Target, polyketide cyclase: MSTDSQLEQNKAIVRDFFQKVFVEHEVDAGLLNFRPDYIQHNPMVPTGLEAVRAAFKQGIQNVSTEIKRIIAEGDLVVVHHHFKFDPASLGAAVIDIFRIENGKIAEHWDVMTPVPEKPNNNNSMF

Starting nanobody, numbered sequentially along the chain: EVQLVESGGGLVKPGGSLRLSCAASGFTVSKHLMAWFRQAPGKEREFVSAIWVGGITQYVDSVKGRFTISRDNAKNSLYLQMNSLRAEDTAVYYCAATKNFFAYEMFMKYWGQGTLVTVSS

The predicted pose of the binder on its target:
Amino acid sequence: MSTDSQLEQNKAIVRDFFQKVFVEHEVDAGLLNFRPDYIQHNPMVPTGLEAVRAAFKQGIQNVSTEIKRIIAEGDLVVVHHHFKFDPASLGAAVIDIFRIENGKIAEHWDVMTPVPEKPNNNNSMF
Amino acid sequence: EVQLVESGGGLVKPGGSLRLSCAASGFTVSKHLMAWFRQAPGKEREFVSAIWVGGITQYVDSVKGRFTISRDNAKNSLYLQMNSLRAEDTAVYYCAATKNFFAYEMFMKYWGQGTLVTVSS
């Protein structure tokens, strides 16, 4: 019971972040879900929460994402989503992994693969 | 029309220096994430350095302490100062720009045509 409830709460934290930042473009509100000292493992993202806040505010108006699957286990939340860096792009398939600690995102990893213009089959990446 | 035009490549001896320039038109450099990538013959293009709107910089480990990225808002230009050059730095260097927050190659919207840097004794 509490474990299942905790997993749902953890997913909700991550959904709220995605909704606020990537759908509503409310960067400050979305980043309230993060610890200020969260650990970033993606070398292509600026260090520190304030640097990420500034980077999101710079570019958020041109991006969108659609969550395809969200899975939680232990203190981890995994999000599979279709990220578009502008409306005309095919975007990328992204997996984000978040570690939740005391109701906040404490740690983040990701991998991503561009959506190909000429796929070898008719099954989407999503 | 958006253009990025790199210049400043050339032949240089190991240990030497070069300064690459990238003149931008059709957009404002100071409002974009700007980056340098390079591609050695027969290899995939790789990240070299980036500068975010707020001025935070990042470098691939192999160039840290030797290369410096900078921009000049008045000239709408991006620069890469390359010091202590090594044979392994030989590549075509590309300037790139995006409004995205990530310095991934696949998120770059604008690309220059590249400038060749050859480090050879």
């Amino acid at each position: 019971m509490s474990t299942d409830s905790q997993l749902e709460q953890n997913k909700a934290i991550v959904r709220d972040f995605f909704q606020k930042v990537f759908v509503e473009h409310e960067v400050d509100a979305g980043l309230l879900n993060f610890r200020p000292d969260y650990i970033q493992h993606n070398p292509m993202v600026p260090t520190g929460l304030e640097a990420v806040r500034a980077a999101f505010k710079q570019g958020i108006q041109n991006v969108s994402t659609e969550i395809k699957r969200i899975i939680a286990e232990g203190d981890l939340v995994v999000v599979h989503h279709h990220f578009k860096f502008d409306p005309a792009s095919l975007g990328a398939a992204v997996i984000d992994i978040f570690r939740i600690e005391n109701g906040k995102i404490a740690e983040h990893w990701d991998v991503m693969t561009p959506v190909p213009e000429k796929p070898n089959n008719n099954n989407s990446m999503f | 029309e958006v253009q990025l035009v790199e210049s400043g490549g050339g032949l240089v001896k190991p240990g030497g220096s070069l300064r690459l320039s990238c003149a931008a038109s059709g957009f404002t450099v100071s409002k974009h994430l700007m980056a340098w990538f390079r591609q050695a013959p027969g290899k995939e293009r790789e990240f070299v350095s980036a500068i975010w709107v707020g001025g935070i910089t990042q470098y691939v480990d192999s160039v840290k302490g030797r290369f410096t990225i900078s921009r000049d808002n008045a000239k709408n230009s991006l620069y890469l100062q390359m010091n202590s050059l090594r044979a392994e730095d030989t590549a075509v260097y590309y300037c790139a720009a995006t409004k995205n927050f990530f310095a991934y190659e696949m998120f770059m919207k604008y690309w220059g045509q590249g400038t060749l840097v050859t480090v050879s004794s």

All structures, and all verdicts on whether a mutation strengthens, weakens or preserves binding, are computed rather than measured.

## Trial 1: I56F and Y104K

Together, I56F in CDR2 and Y104K in CDR3 are predicted to be damaging relative to the starting design, which remains the baseline. Binder Ile56 rests against target Ala51, while Tyr104 hydrogen-bonds to target Asn42 and Asp110 and lies against Met44 and Met112. The variant cannot be placed reliably on the target. Lysine probably cannot reproduce tyrosine's combination of ring packing and hydrogen bonding, although either mutation could be responsible.

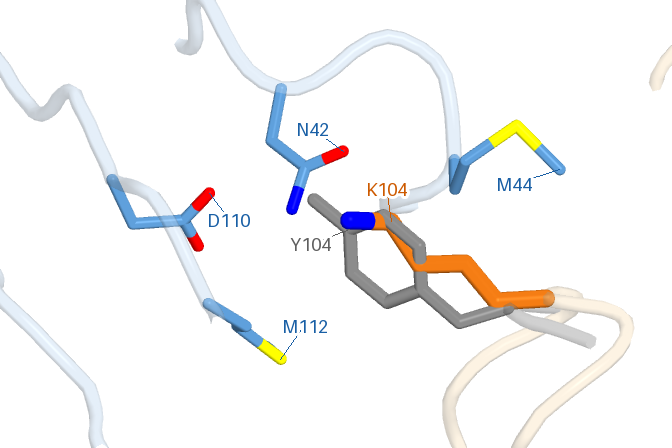
Y104K beside target Asn42, Met44, Asp110 and Met112, with the old side chain gray, the new one orange and target residues blue. The close-ups each come from a single predicted structure, whose polar contacts are dashed; a bond that most other predictions lack is treated as absent in the text.

## Trial 2: F101N

With F101N in CDR3, the nanobody is expected to be a weaker binder. Phe101 contacts a largely nonpolar target patch formed by Ala55, Phe56, Gly59, Ile60 and Val63. No dependable complex emerges with asparagine, whose small polar amide is presumably a poor substitute for a ring on this surface.

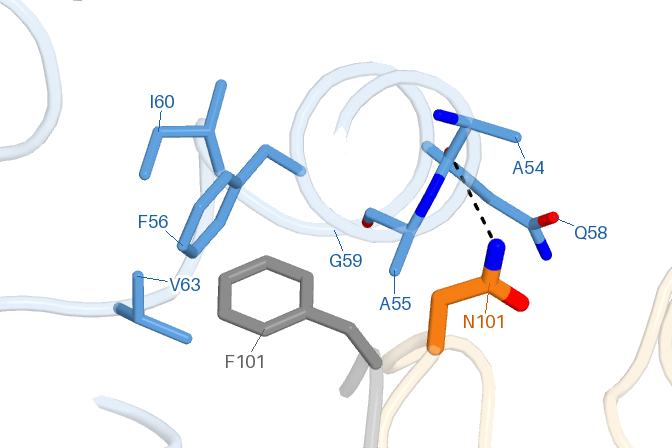
F101N with target residues including Ala55, Phe56, Ile60 and Val63.

## Trial 3: F101G and F102H

The CDR3 double mutant F101G, F102H is predicted to bind worse. In the baseline, Phe102 extends the hydrophobic footprint of Phe101 to target Val45 and Phe83. Glycine removes one side chain and histidine makes the other more polar, so lost hydrophobic burial is a plausible cause, though the variant's position on the target is uncertain.

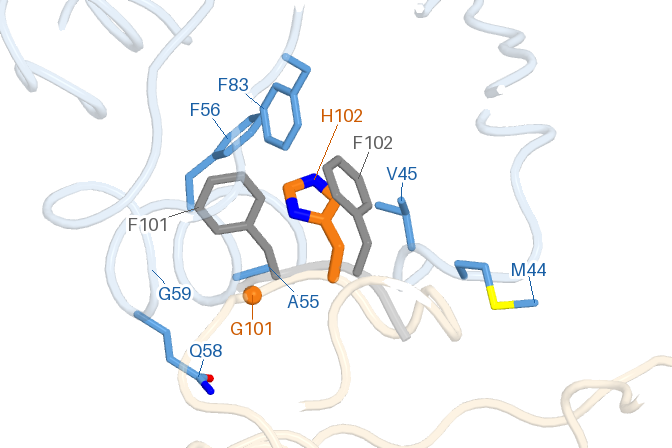
F101G and F102H near target Val45, Ala55, Phe56 and Phe83.

## Trial 4: M106D

The modelled interaction gets weaker with M106D in CDR3. Met106 lies against target Ala92, Met112 and Pro114, none of which offers a countercharge. The aspartate's contacts cannot be assigned with confidence, but stripping water from a carboxylate on such a surface would probably be costly.

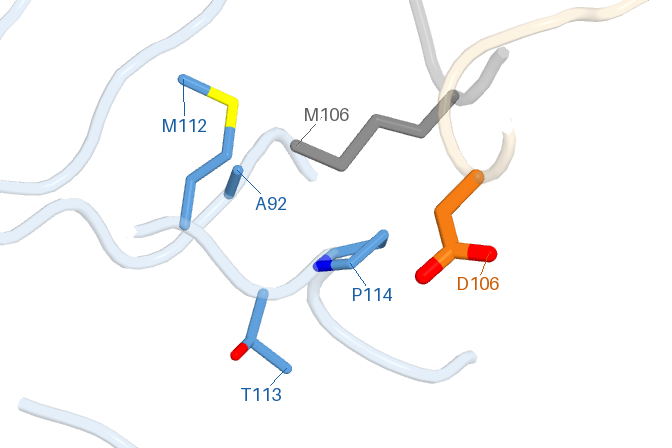
M106D beside target Ala92, Met112, Thr113 and Pro114.

## Trial 5: F107W

F107W in CDR3 is predicted to be tolerated, leaving binding about the same. Tryptophan meets the same target residues as phenylalanine (Phe83, Phe85 and Met112), and binder Phe101 gains contact with target Phe83. The site appears to accept a larger aromatic ring without rewarding it. The baseline keeps Phe107.

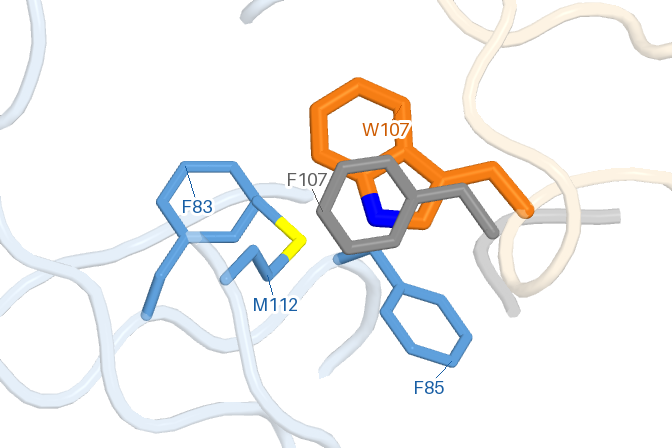
F107W against target Phe83, Phe85 and Met112.

## Trial 6: Q58L and M106F

Combining Q58L in CDR2 with M106F in CDR3 is predicted to be advantageous, and both mutations enter the baseline. Binder Gln58 only grazes target Pro43 and Val45, whereas leucine settles against Met44. Phe106 keeps the contact with target Pro114 but, in this model, not those with Ala92 and Met112. Elsewhere, binder Asn100 and Phe101 reach target Phe85 and Phe83, respectively, and Tyr104 loses its hydrogen bond to target Asp110. The new hydrophobic packing may outweigh these losses, but neither mutation can be credited alone.

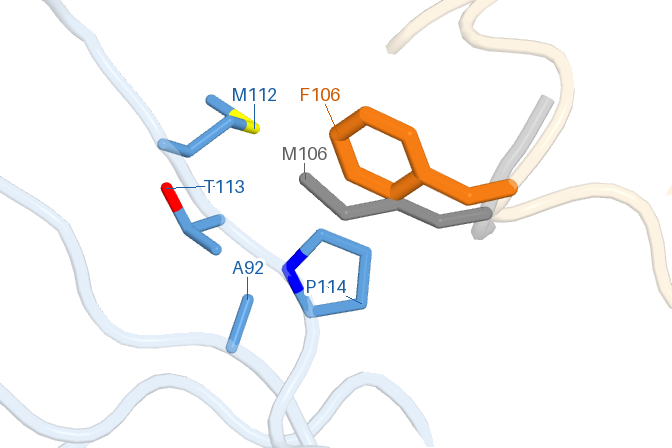
M106F beside target Ala92, Met112, Thr113 and Pro114.

## Trial 7: Y104L and F106E

A variant carrying Y104L and F106E is predicted to bind worse than the new baseline. Leu104 still touches target Met44 but gives up tyrosine's hydrogen bond to Asn42 and its packing with Asn42 and Met112. Glu106 stays against target Pro114, putting a charge beside a nonpolar ring. Either change could explain the decline, which occurs despite added contact between binder Ala103 and target Met44.

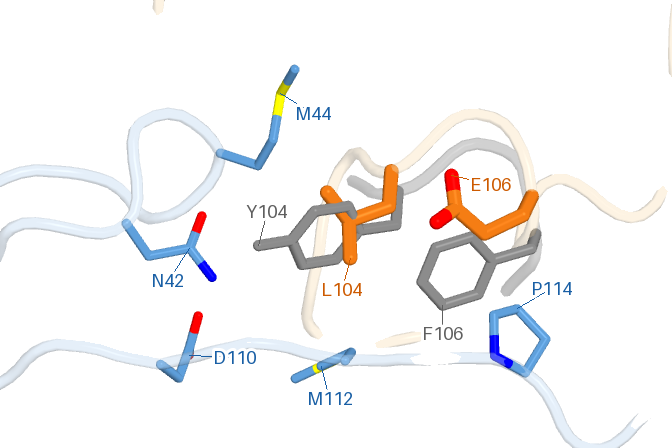
Y104L and F106E with target Asn42, Met44, Asp110, Met112 and Pro114.

## Trial 8: F102M

F102M leaves the modelled interaction essentially unchanged and is not carried forward. In this baseline Phe102 contacts target Val45, while the flexible methionine also reaches Phe83 and Met112. The position evidently does not require an aromatic ring, and touching more residues brings no predicted benefit.

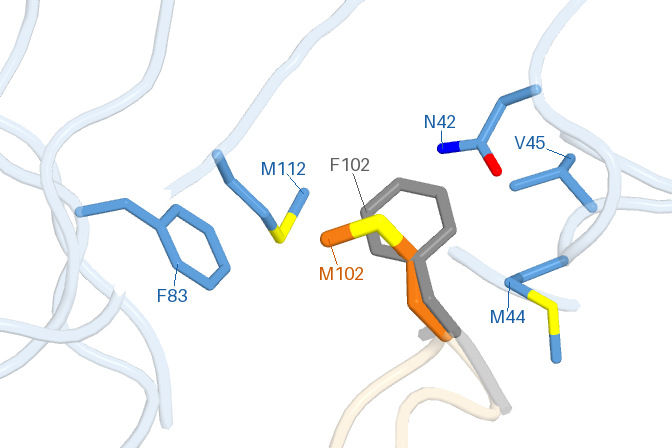
F102M among target residues including Val45, Phe83 and Met112.

## Trial 9: F102L

The F102L variant is expected to be a stronger binder and becomes the baseline. Where phenylalanine sits against target Val45, leucine only brushes Met44 and Val45, and binder Asn100 loses its packing with target Phe85. These contacts do not explain the improvement.

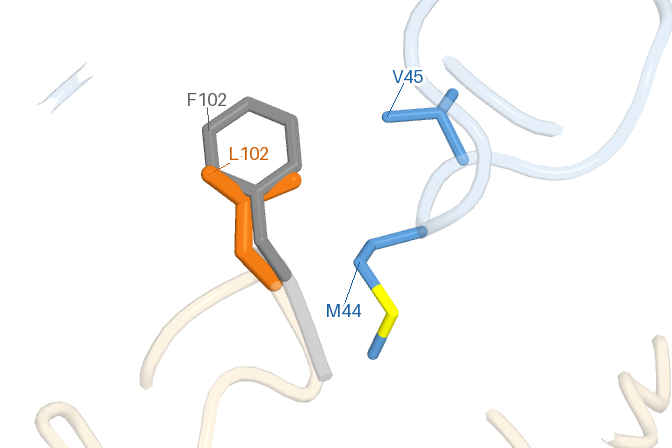
F102L next to target Met44 and Val45.

## Trial 10: L58Y and Y104N

L58Y together with Y104N is predicted to be severely damaging. In the baseline, binder Leu58 and Tyr104 both lean on target Met44, and Tyr104 also engages Asn42 and Met112. The variant has no trustworthy bound arrangement. Tyrosine may be too bulky at position 58, and asparagine too short at 104, but this trial cannot separate the effects.

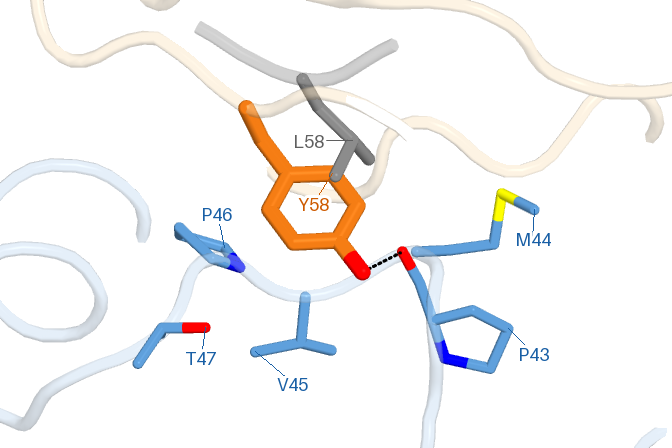
L58Y alongside the target segment from Pro43 to Thr47.

## Trial 11: V53N

The modelled interaction gets stronger with V53N in CDR2, which joins the baseline. Like valine, asparagine lies against target Gln58 and hydrogen-bonds to it through the binder backbone. Binder Leu102 now sits against target Val45, while Ile56 loses contact with target Pro46 and Asn100 loses a backbone hydrogen bond to target Gln58. A polar amide may suit the neighbouring glutamine better than valine does, but the contacts offer no clear cause.

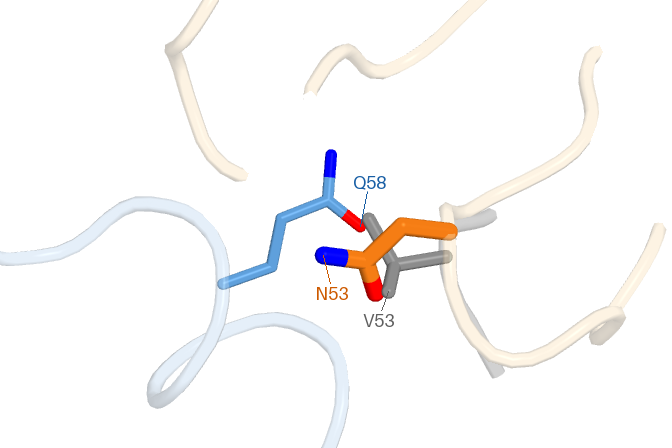
V53N beside target Gln58.

## Trial 12: Y104W

With Y104W alone, the nanobody is predicted to bind far worse. Tyr104 hydrogen-bonds to target Asn42 while its ring meets Met44 and Met112, and the tryptophan variant cannot be positioned with confidence. The indole is larger and lacks the hydroxyl, which suggests that aromatic character is not enough here.

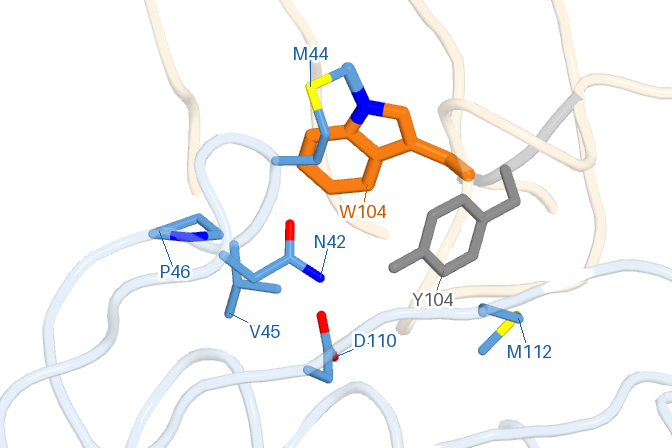
Y104W with target residues including Asn42, Met44, Asp110 and Met112.

## Trial 13: Y104V

The Y104V variant is expected to be a much weaker binder. Its bound geometry is unresolved, but valine's side chain cannot hydrogen-bond to target Asn42 and is probably too short to span Met44 and Met112 as tyrosine does. Hydrophobicity alone also seems insufficient.

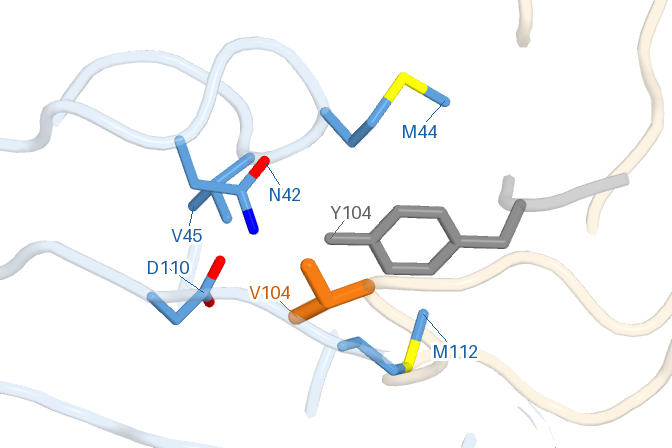
Y104V laid onto the earlier design's pose, near target Asn42, Met44, Asp110 and Met112.

## Trial 14: L102I and F107Y

Pairing L102I with F107Y is predicted to be damaging. Ile102 keeps the contact with target Val45 and adds Met44, while Tyr107 retains target Phe83, Phe85 and Met112. Binder Asn100 also reaches target Phe83, and Tyr104 regains its hydrogen bond to target Asp110, so the contacts do not account for the decline. Isoleucine's branching near the backbone, or a hydroxyl in nonpolar surroundings, might carry a cost.

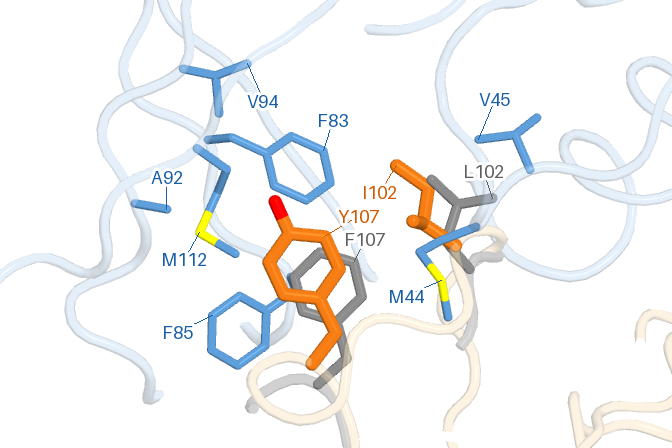
L102I and F107Y near target Met44, Val45, Phe83, Phe85 and Met112.

## Trial 15: A103L

A103L in CDR3 makes the modelled interaction much weaker. Ala103 scarcely reaches target Met44, whereas leucine presses against it. Binder Asn100 gains contact with target Phe85, and Leu102 trades target Val45 for Phe83, while Phe101 and Phe106 lose target Phe22 and Phe85, respectively. The added bulk seems to displace neighbouring loop residues from their preferred sites.

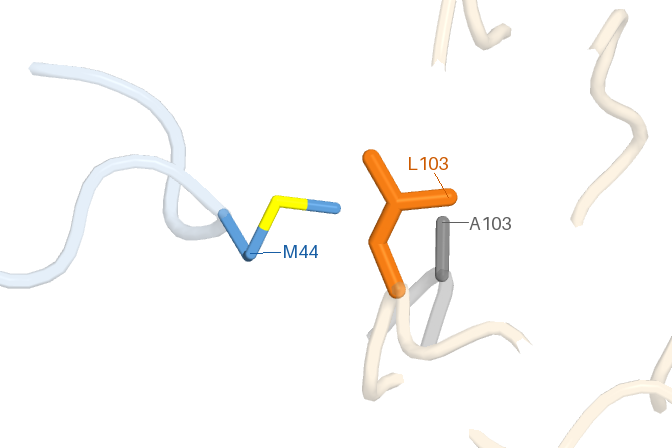
A103L beside target Met44.

## Trial 16: L58Y

On its own, L58Y is predicted to be strongly damaging. Leucine contacts target Met44, but tyrosine lies against Pro43 instead, and binder Trp52 picks up a Met44 contact. A compact aliphatic side chain appears to fit here better than a long, polar-tipped ring. This mutation could therefore account for much of the decline in trial 10.

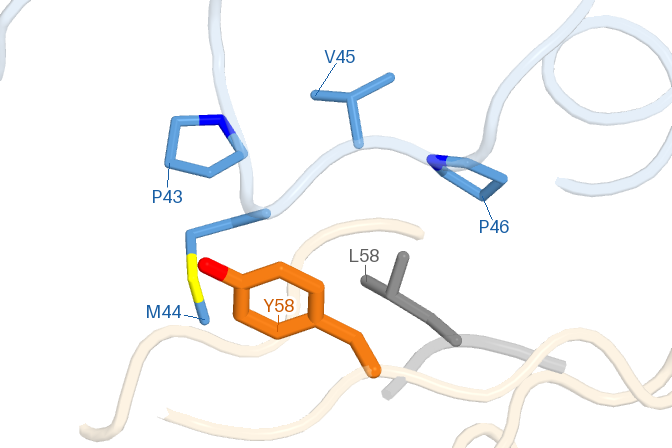
L58Y with target Pro43, Met44, Val45 and Pro46.

## Trial 17: Y104W and F107Y

The combination of Y104W and F107Y is predicted to bind far worse. Trp104 touches target Met44 and hydrogen-bonds to its backbone but loses Asn42 and Met112. Tyr107 keeps target Phe85 while losing Phe83 and Met112.

The nanobody also shifts. Its Phe101 leaves target Phe22 and Phe56 and meets Gln58, Asn53 loses its backbone hydrogen bond, and Asn100 and Leu102 reach target Phe85 and Ala55, respectively. Because Y104W alone is already predicted to be very damaging, F107Y need not be the cause.

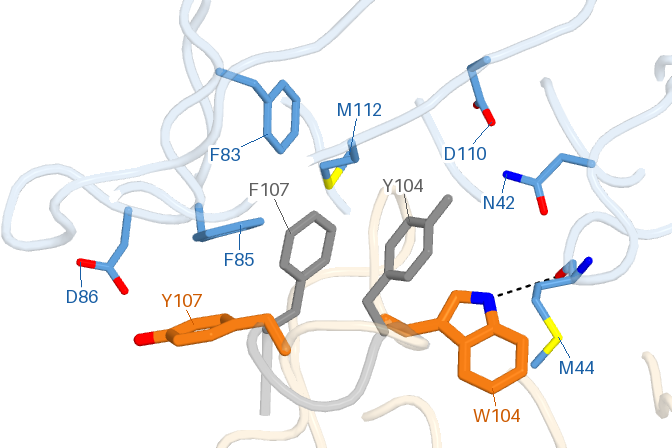
Y104W and F107Y among target Asn42, Met44, Phe83, Phe85 and Met112.

## Final design and target preferences

The best design is the baseline set in trial 11. It carries V53N, Q58L, F102L and M106F and is predicted to bind far better than the starting nanobody, with moderate confidence in the modelled interface.

Final sequence: EVQLVESGGGLVKPGGSLRLSCAASGFTVSKHLMAWFRQAPGKEREFVSAIWNGGITLYVDSVKGRFTISRDNAKNSLYLQMNSLRAEDTAVYYCAATKNFLAYEFFMKYWGQGTLVTVSS

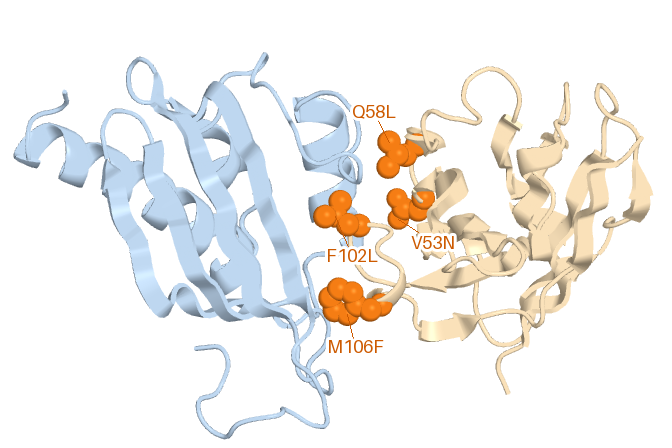
The whole final complex, with the target pale blue, the binder pale orange and side chains that differ from the start as orange spheres.

The predictions favor a largely hydrophobic CDR3. Binder Phe101 covers target Phe22, Ala55, Phe56, Gly59, Val63 and Phe83. Phe106 and Phe107 together cover target Phe83, Phe85, Ala92, Met112 and Pro114, and tryptophan is tolerated at 107. Tyr104 combines a hydrogen bond to target Asn42 with packing against Met44 and Met112, and every variant that replaces it is predicted to bind worse. Leucine is preferred at 102 over phenylalanine, for which methionine is an even exchange, and a small alanine is preferred at 103.

Outside CDR3, the models favor leucine at binder position 58, which joins framework Phe47 against target Met44, and asparagine at 53 beside target Gln58. They argue against small or polar residues at binder position 101, acidic residues at 106, added bulk at 103 and tyrosine at 58. Extra contacts alone are an unreliable guide to predicted improvement.